The binder covered a surface of a cytoplasmic protein from Snodgrassella that combined an exposed β-strand, the helices around it and a loop bearing a phenylalanine. It was a 76-residue minibinder, and a script made replacements in it, each time starting from the best design so far, called the reference. All structures and binding outcomes described here were predicted by computer, and none came from an experiment.

Target sequence: MKYYFNYTNEQVYAFESAELAEKWVEENPDLNISLRELTEDEKDRHLHPEKYLPDAEKLALKRSGTFNLSRCQFLTMTELDLGKDKDALMAVVTENYQGKTLVKLRNYIRESQVFSLDNDELWQFLTVTLNVEPDKLFSMWEEAKSNY

Starting binder sequence: LAEEFPNVAGIEGTPTPDLGVEFVLPKFRVRVRQSDSGYYFAIEAYRDGELLVIIEVKARDLEPVLRELLENLARQ

Computed backbone of the complex, before any changes:
């Protein structure tokens, strides 16, 4: 696989060959694709970010590559694995947060149909306020995605 | 992924065995899966079983990139 950076949308594109990359650009003119091949160092950093990133940045990147949960999956997970139904979660939110953060987190948990570990308020709520270790949280999340 | 993306750009998404989603167009098939590293999502476009491109994106970029791709391919 050959890896490219697309300047237009700032995403990484992979092709089986440089010829296929050229053909993709030619056949999709409306996408306005502008490719630069990654250097070997850039490619290694993209494919193996765990070699290069401090632990905090590895967690942030892993959060961004994690499946989202449905509302049913999320609430099932918190009840089965943390012993907290929706009302218990809301009580914890109300007791531990104020102002804008309280409003954002409360409405997210109360109303969202999709739950993302890439949401900073949710991540802080689960890992700091509920004190769930990050590796355990990823495991719980994966279990919920597959089985709930 | 299919539950989150049941329809993008007017195209129905159906689940795949790897917890991903697939979109079928007249000339193309588009799959979304978690990347092998687990740090990204991979959007894969196929024509006649041939892989054309993989776009590796973070969760926050998945929907807009996927929508643009599907809109473009649907016009072909």
């Amino acid at each position: 696989m050959k890896y490219y950076f697309n300047y237009t949308n700032e995403q990484v594109y992979a092709f089986e060959s440089a010829e296929l990359a050229e053909k993709w650009v030619e056949e999709n003119p409306d996408l306005n694709i502008s490719l630069r091949e990654l250097t070997e160092d850039e490619k290694d950093r993209h494919l193996h970010p765990e070699k290069y990133l401090p632990d905090a940045e590895k967690l942030a990147l892993k959060r961004s590559g994690t499946f989202n949960l449905s509302r049913c999956q999320f609430l099932t997970m918190t009840e089965l694995d943390l012993g907290k139904d929706k009302d218990a979660l809301m009580a914890v939110v109300t007791e531990n947060y104020q102002g804008k953060t309280l409003v954002k987190l409360r409405n997210y948990i109360r109303e969202s149909q999709v739950f993302s570990l890439d949401n900073d308020e949710l991540w802080q709520f689960l890992t700091v306020t509920l004190n769930v270790e990050p590796d355990k949280l990823f495991s719980m999340w994966e279990e919920a995605k597959s089985n709930y | 992924l299919a539950e989150e993306f049941p329809n993008v750009a007017g195209i129905e998404g159906t689940p795949t065995p790897d917890l991903g989603v697939e979109f079928v167009l007249p000339k193309f098939r588009v799959r979304v899966r978690q990347s092998d590293s687990g740090y990204y999502f991979a959007i894969e476009a196929y024509r006649d079983g041939e892989l054309l491109v993989i776009i590796e994106v973070k969760a926050r970029d998945l929907e807009p990139v996927l929508r643009e791709l599907l809109e473009n391919l649907a016009r072909q």

In the starting model, the binder's fifth strand paired with the target's strand through backbone hydrogen bonds, from binder I54 to target A14 and from binder E56 to target V12. The binder's helix lay against target Q11, W24, N28 and L31. Binder L1, L19, Q34 and F41 gathered around target F67, while binder Y39 and Y40 reached the region of target H46, P49 and L61.

## Trial 1: K58R

Replacing binder K58 with arginine made no appreciable difference in silico. Both side chains, in the loop after the pairing strand, rested against target L61 and S64. Lysine and arginine each carry a positive charge on a long, flexible stem, and the larger head group found no new partner. The starting design remained the reference.

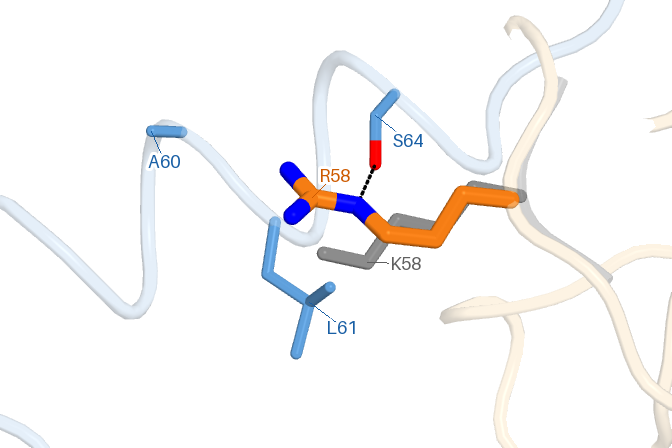
Binder K58R beside target A60, L61 and S64, with the old side chain in gray, the new one in orange and target residues in blue. These views use one predicted model apiece and draw its polar contacts as dashes; the description keeps to bonds found in a majority of the models.

## Trial 2: L1A, Y40E and L69F

With L1A, Y40E and L69F together, the binder underperformed the reference by a wide margin in silico. Shortening the N-terminal leucine removed its contact with target F67. Binder Y40 had leaned on target H46 and L61 and hydrogen-bonded to the H46 backbone, whereas glutamate held no stable contact. In the binder's helix, F69 kept the leucine's contact with target W24 and added L31.

The pose also shifted: binder S37 and G38 met target H46, while binder E3 and E4 lost their links to target K145 and N68. Stripping nonpolar surface from separate anchoring points plausibly outweighed the gains, although no single replacement could be blamed. The set was discarded.

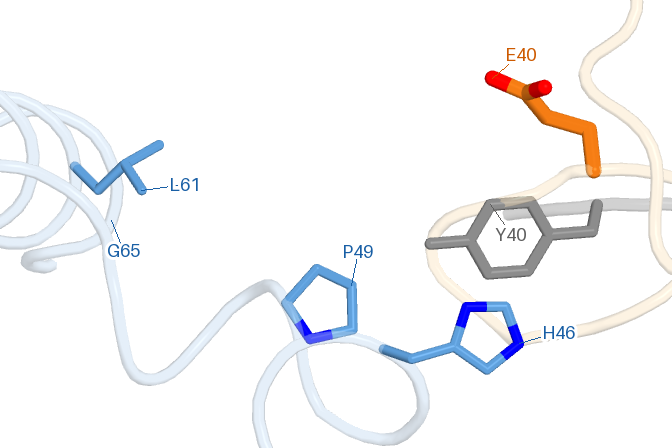
Binder Y40E with target H46, P49, L61 and G65.

## Trial 3: Y39E, I54W and D61I

The combination of Y39E, I54W and D61I was expected to hurt binding severely. The ring of binder Y39 had lain against target P49, L61 and K62, but glutamate only grazed P49. On the pairing strand, W54 preserved the backbone bond to target A14 and contacted both M1 and A14. Binder I61 still touched target Q11 but could not make the aspartate's hydrogen bond.

The binder's N-terminus also lost contacts with target F67, N68 and K145. Removal of the broad tyrosine ring was a reasonable suspect, though the lost hydrogen bond or the bulky tryptophan could have contributed. The reference stayed as it was.

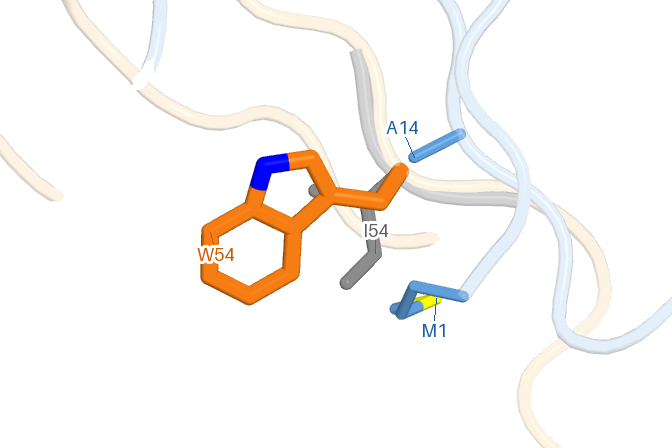
Binder I54W with target M1 and A14.

## Trial 4: G38H, L52Y and E56Y

A binder carrying G38H, L52Y and E56Y performed on a par with the reference in silico. Loop residue H38, like the glycine before it, only skimmed the target. Binder Y52 stayed against target W24 and added hydrogen bonds to E27 and N28. Binder Y56 maintained strand pairing and traded the glutamate's hydrogen bond to target H46 for packing against Y3, V12 and H46.

Meanwhile, binder Y40 lost its hydrogen bond to the target, and binder D61 and V65 no longer nestled against target Q11. Gains and losses may have cancelled, and nothing was carried forward.

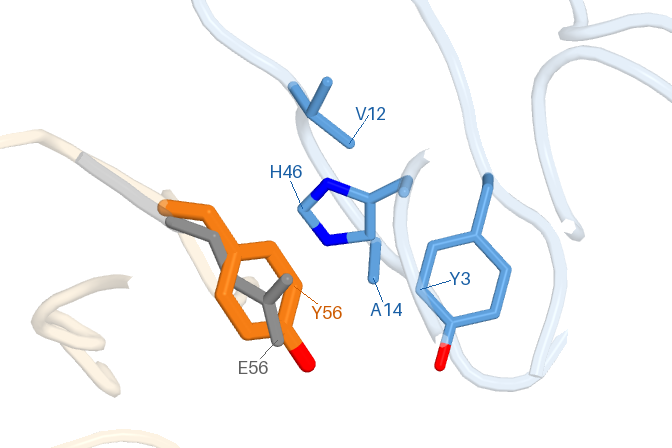
Binder E56Y with target Y3, V12, A14 and H46.

## Trial 5: A59R

The single replacement A59R outperformed the reference in silico. At the start of the binder's helix, alanine had touched target S64 and shared a backbone hydrogen bond with it. Arginine kept the touch and, in place of that bond, made one to the backbone of target T66.

Loops often leave backbone carbonyls exposed, and these suit a hydrogen-bond donor. Fastening the helix to this target loop probably explained the gain. The A59R design became the reference.

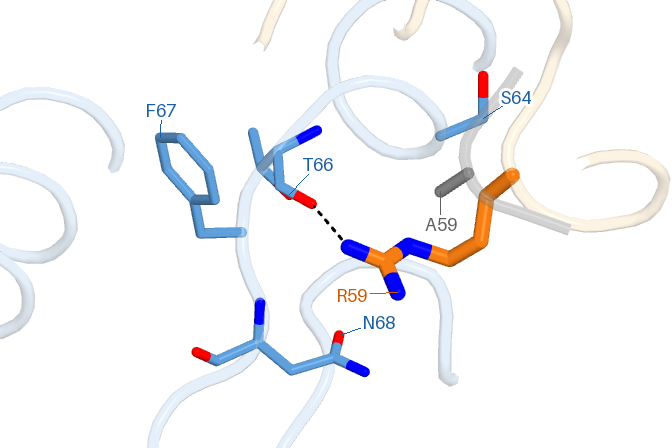
Binder A59R with target S64, T66, F67 and N68.

## Trial 6: V53N, I54M and L69A

Introducing V53N, I54M and L69A left predicted binding about level. Binder N53 stayed against target Y13 and F15 but lost the valine's contact with W24, and A69 was too short to reach that tryptophan. Binder M54 retained the backbone pairing and the contact with target M1, and also lay against A14.

Binder L52 came away from target W24 as well, while binder Y39 gained a hydrogen bond to target E50. The contacts did not readily explain why so much lost packing cost so little. The reference was unchanged.

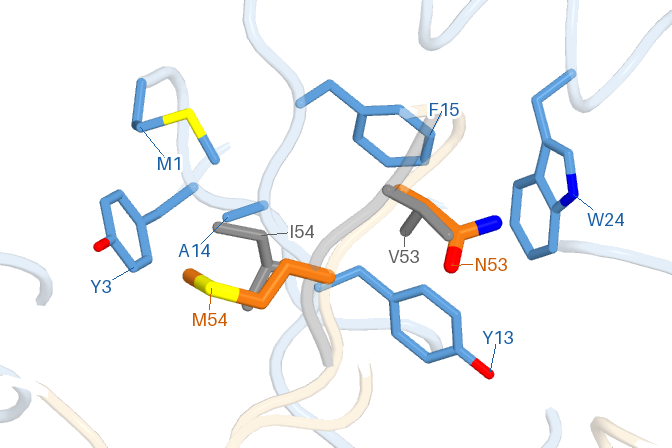
Binder I54M and V53N with target M1, Y3, Y13, A14, F15 and W24.

## Trial 7: L19D, E56Y and N72E

Taken together, L19D, E56Y and N72E were expected neither to help nor to hurt. In the reference, binder L19 touched target F67, K145 and S146; aspartate lost only the serine. Binder Y56 again spread over target Y3, V12 and H46, and binder Y40 again lost its hydrogen bond.

On the binder's helix, E72 gave up the asparagine's bond to target N28 and brought a negative charge near target D30. Any repulsion was apparently mild or offset by the other changes. These replacements were not kept.

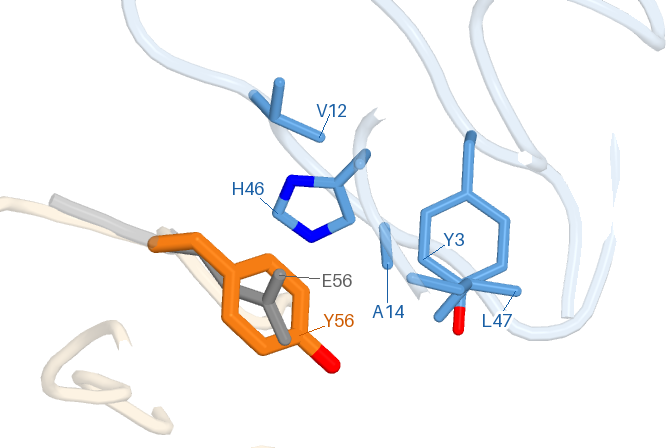
Binder E56Y with target Y3, V12, A14, H46 and L47.

## Trial 8: L19N, Q34R and K58R

The set L19N, Q34R and K58R was expected to help binding. On the binder's third strand, R34 preserved the glutamine's hydrogen bond to the target G65 backbone and its contact with F67, and added a salt bridge to target E142. Binder N19 touched target F67 and K145 but no longer S146, and binder R58 lay against target L61 as the lysine had.

The new charge pair was the most plausible source of the gain, particularly since K58R alone had been neutral. Q34R was not tested separately, however, so this remained an inference. All three replacements joined A59R in the new reference.

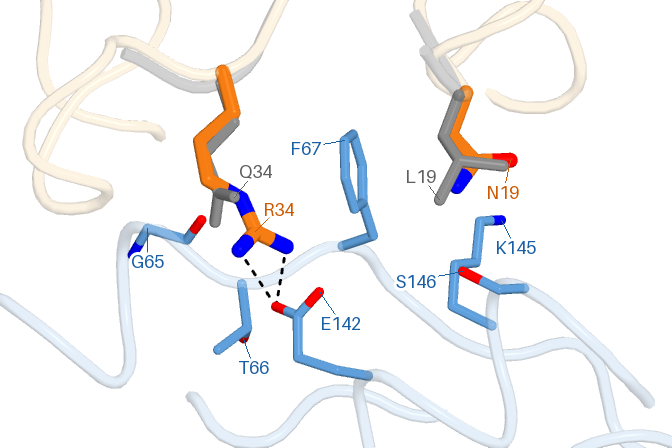
Binder Q34R and L19N with target G65, T66, F67, E142, K145 and S146.

## Trial 9: I54Y

Tyrosine in place of binder I54 matched the reference in silico. It kept the backbone bond to target A14 and the contact with M1, and its ring also lay against A14, while binder L51 lost touch with target E16. Strand pairing uses main-chain atoms, which probably explained why such a different side chain fitted without benefit. Isoleucine was retained.

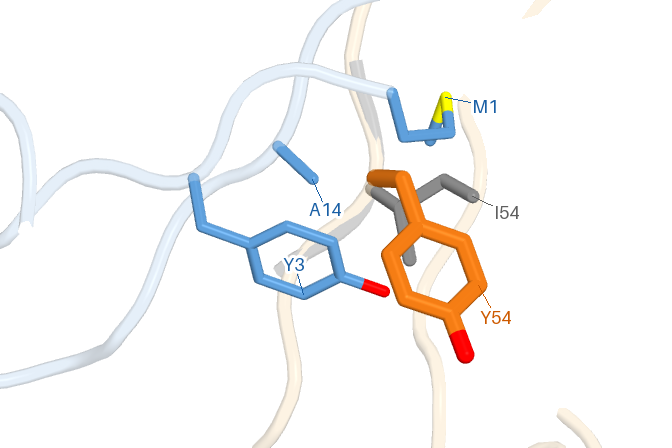
Binder I54Y with target M1, Y3 and A14.

## Trial 10: V53L

Lengthening binder V53 to leucine had little effect on predicted binding. Both residues sat against the aromatic cluster of target Y13, F15 and W24, and binder L73 now reached W24 too. The cluster seemed to accept extra nonpolar bulk without rewarding it, and the reference kept its valine.

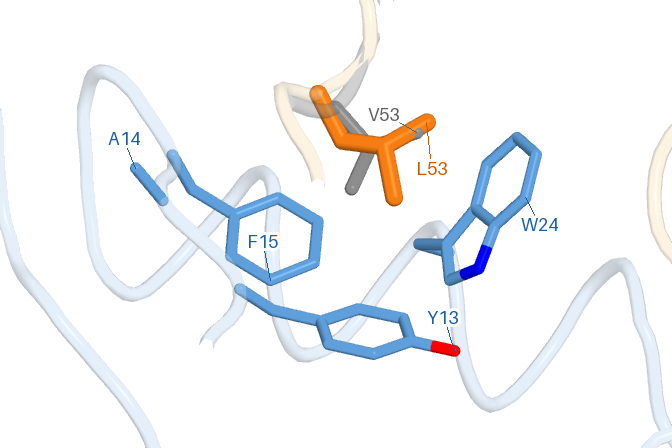
Binder V53L with target Y13, A14, F15 and W24.

## Trial 11: N72T

N72T neither outperformed nor underperformed the reference in silico. Threonine preserved the binder helix's contact with target L31 but lacked the asparagine's hydrogen bond to target N28. Exposed hydrogen bonds compete with water and often contribute little, which would also fit the earlier tolerance of glutamate here. The replacement was set aside.

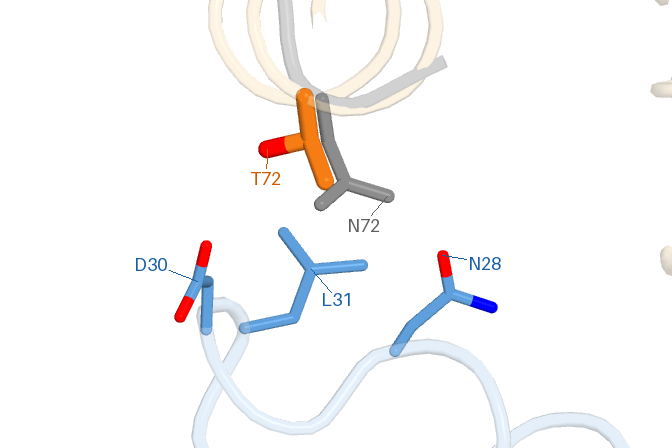
Binder N72T with target N28, D30 and L31.

## Trial 12: L1E

On its own, L1E was expected to hurt binding. The binder's leucine had rested on target F67, whereas glutamate made no lasting contact with the target. Binder N19 and R34 also came off F67, and binder E3 lost its salt bridge to target K145. New hydrogen bonds from binder E4 and N19, to target N68 and S146 respectively, evidently did not compensate.

A charged side chain is a poor cover for a phenyl ring, and the leucine probably helped hold its neighbors around F67. That reading was consistent with the lost contact after L1A in trial 2. Leucine stayed in the reference.

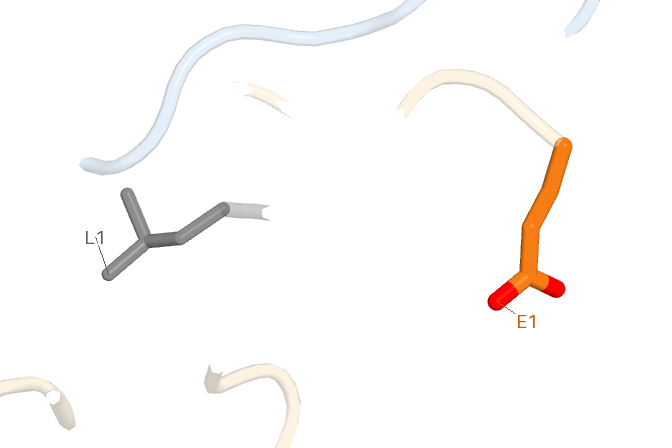
Binder L1E, with the old binder laid onto the new pose and no target residue near enough to be drawn.

## Trial 13: L51M, I54V and E56N

Changing the pairing strand by L51M, I54V and E56N gave essentially the same result in silico as the reference. Binder L51 had lain against target E16, while methionine only brushed M1, E16 and L20. The shorter V54 lost target M1, and binder N56 kept the hydrogen bond to target H46 while settling against it.

The backbone bonds to target V12 and A14 survived, again suggesting that pairing mattered more than these particular side chains. None of the replacements was adopted.

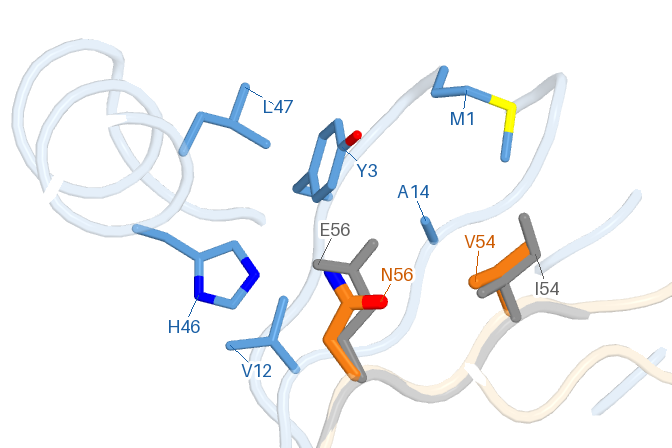
Binder E56N and I54V with target M1, Y3, V12, A14, H46 and L47.

## Trial 14: F41L, E56L and N72H

The design with F41L, E56L and N72H underperformed in silico. On the binder's fourth strand, F41 had covered target G65 and F67, but leucine reached only F67. Binder L56 exchanged the hydrogen bond to target H46 for contacts with Y3, V12 and H46, and binder H72 maintained the links to target N28 and L31. Elsewhere, binder Y40 lost its hydrogen bond, and binder R75 its salt bridge to target D30.

Positions 56 and 72 had tolerated other residues, so suspicion fell on F41L: a flat ring can lie closely over a glycine backbone. The trial did not isolate that replacement, and the whole set was dropped.

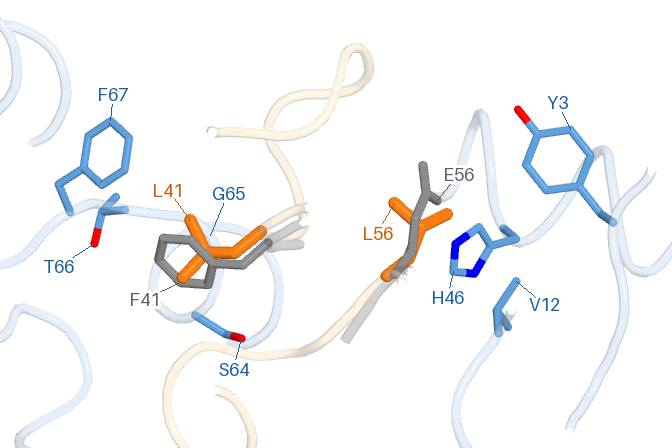
Binder E56L and F41L with target Y3, V12, H46, S64, G65, T66 and F67.

## Trial 15: L52M, I54V and R59N

Predicted binding held steady with L52M, I54V and R59N. Binder M52 added target L20 to the contact with W24, and V54 again lost target M1. In the reference, binder R59 bonded to the backbone of target S64 and T66; asparagine bonded to both and also to N68.

The earlier gain at position 59 therefore seemed to depend more on hydrogen bonding to the target loop than on positive charge, though the accompanying replacements limited that conclusion. The reference kept its arginine and was otherwise unchanged too.

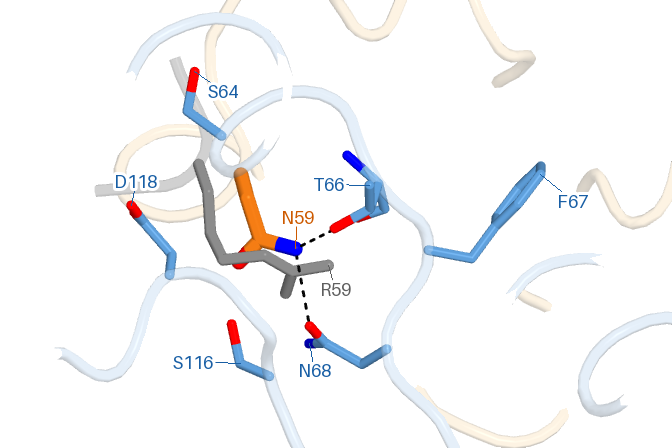
Binder R59N with target S64, T66, F67, N68, S116 and D118.

## Trial 16: E68D

Shortening binder E68 to aspartate was expected to make little difference. The glutamate had lain against target L31, which aspartate scarcely reached. With the charge preserved and only a methylene removed, this helix contact appeared to be peripheral. E68D was not carried forward.

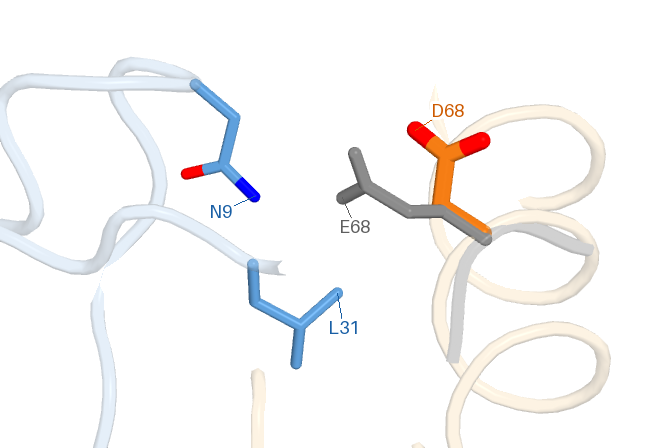
Binder E68D with target N9 and L31.

## Trial 17: E56H

Histidine at binder position 56, E56H, tied with the reference in silico. It retained the backbone bond to target V12 and the hydrogen bond to target H46, and it also rested against H46. Binder R59 picked up further contacts with target S64 and N68, without a clear benefit. As with asparagine, a negative charge seemed unnecessary here, and the reference stood.

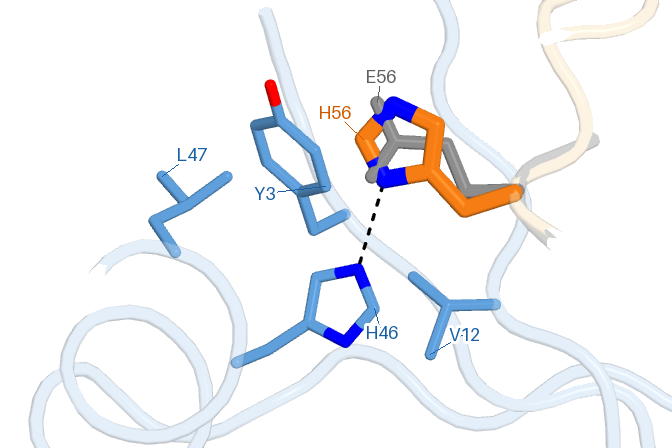
Binder E56H with target Y3, V12, H46 and L47.

## What the predictions favored

The best design overall came from trial 8 and carried L19N, Q34R, K58R and A59R. It outperformed the starting binder in silico, and its interface was modelled with confidence.

Final binder sequence: LAEEFPNVAGIEGTPTPDNGVEFVLPKFRVRVRRSDSGYYFAIEAYRDGELLVIIEVRRRDLEPVLRELLENLARQ

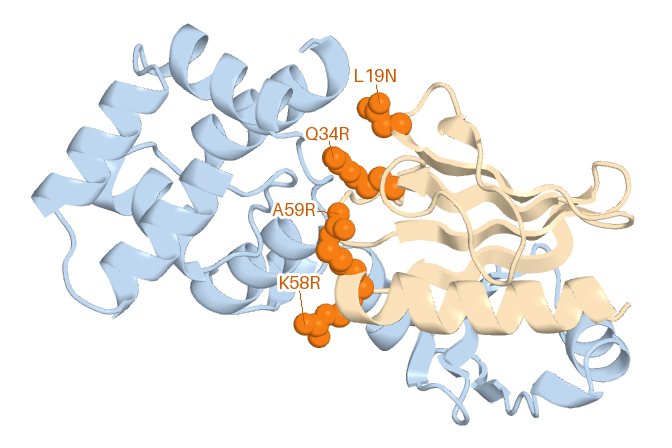
The whole final complex, with the target in pale blue, the binder in pale orange and the side chains that differ from the start as orange spheres.

The predictions favored a binder that enclosed the target loop from S64 to N68. This called for a nonpolar residue such as leucine at binder position 1, against target F67, and a hydrogen-bonding residue such as arginine or asparagine at binder position 59, near the target T66 backbone. Evidence from combined replacements also supported arginine at binder position 34, paired with target E142, and aromatic rings at binder positions 39, 40 and 41, covering target P49, H46 and G65 respectively.

Backbone pairing with target V12 and A14 persisted through varied side chains at binder positions 54 and 56. Extra bulk there or near target W24 brought no predicted advantage, and binder positions 68 and 72 were similarly forgiving. The changes to avoid were glutamate at binder position 1 and, less certainly, glutamate in place of binder Y39 or Y40 and a smaller side chain in place of binder F41.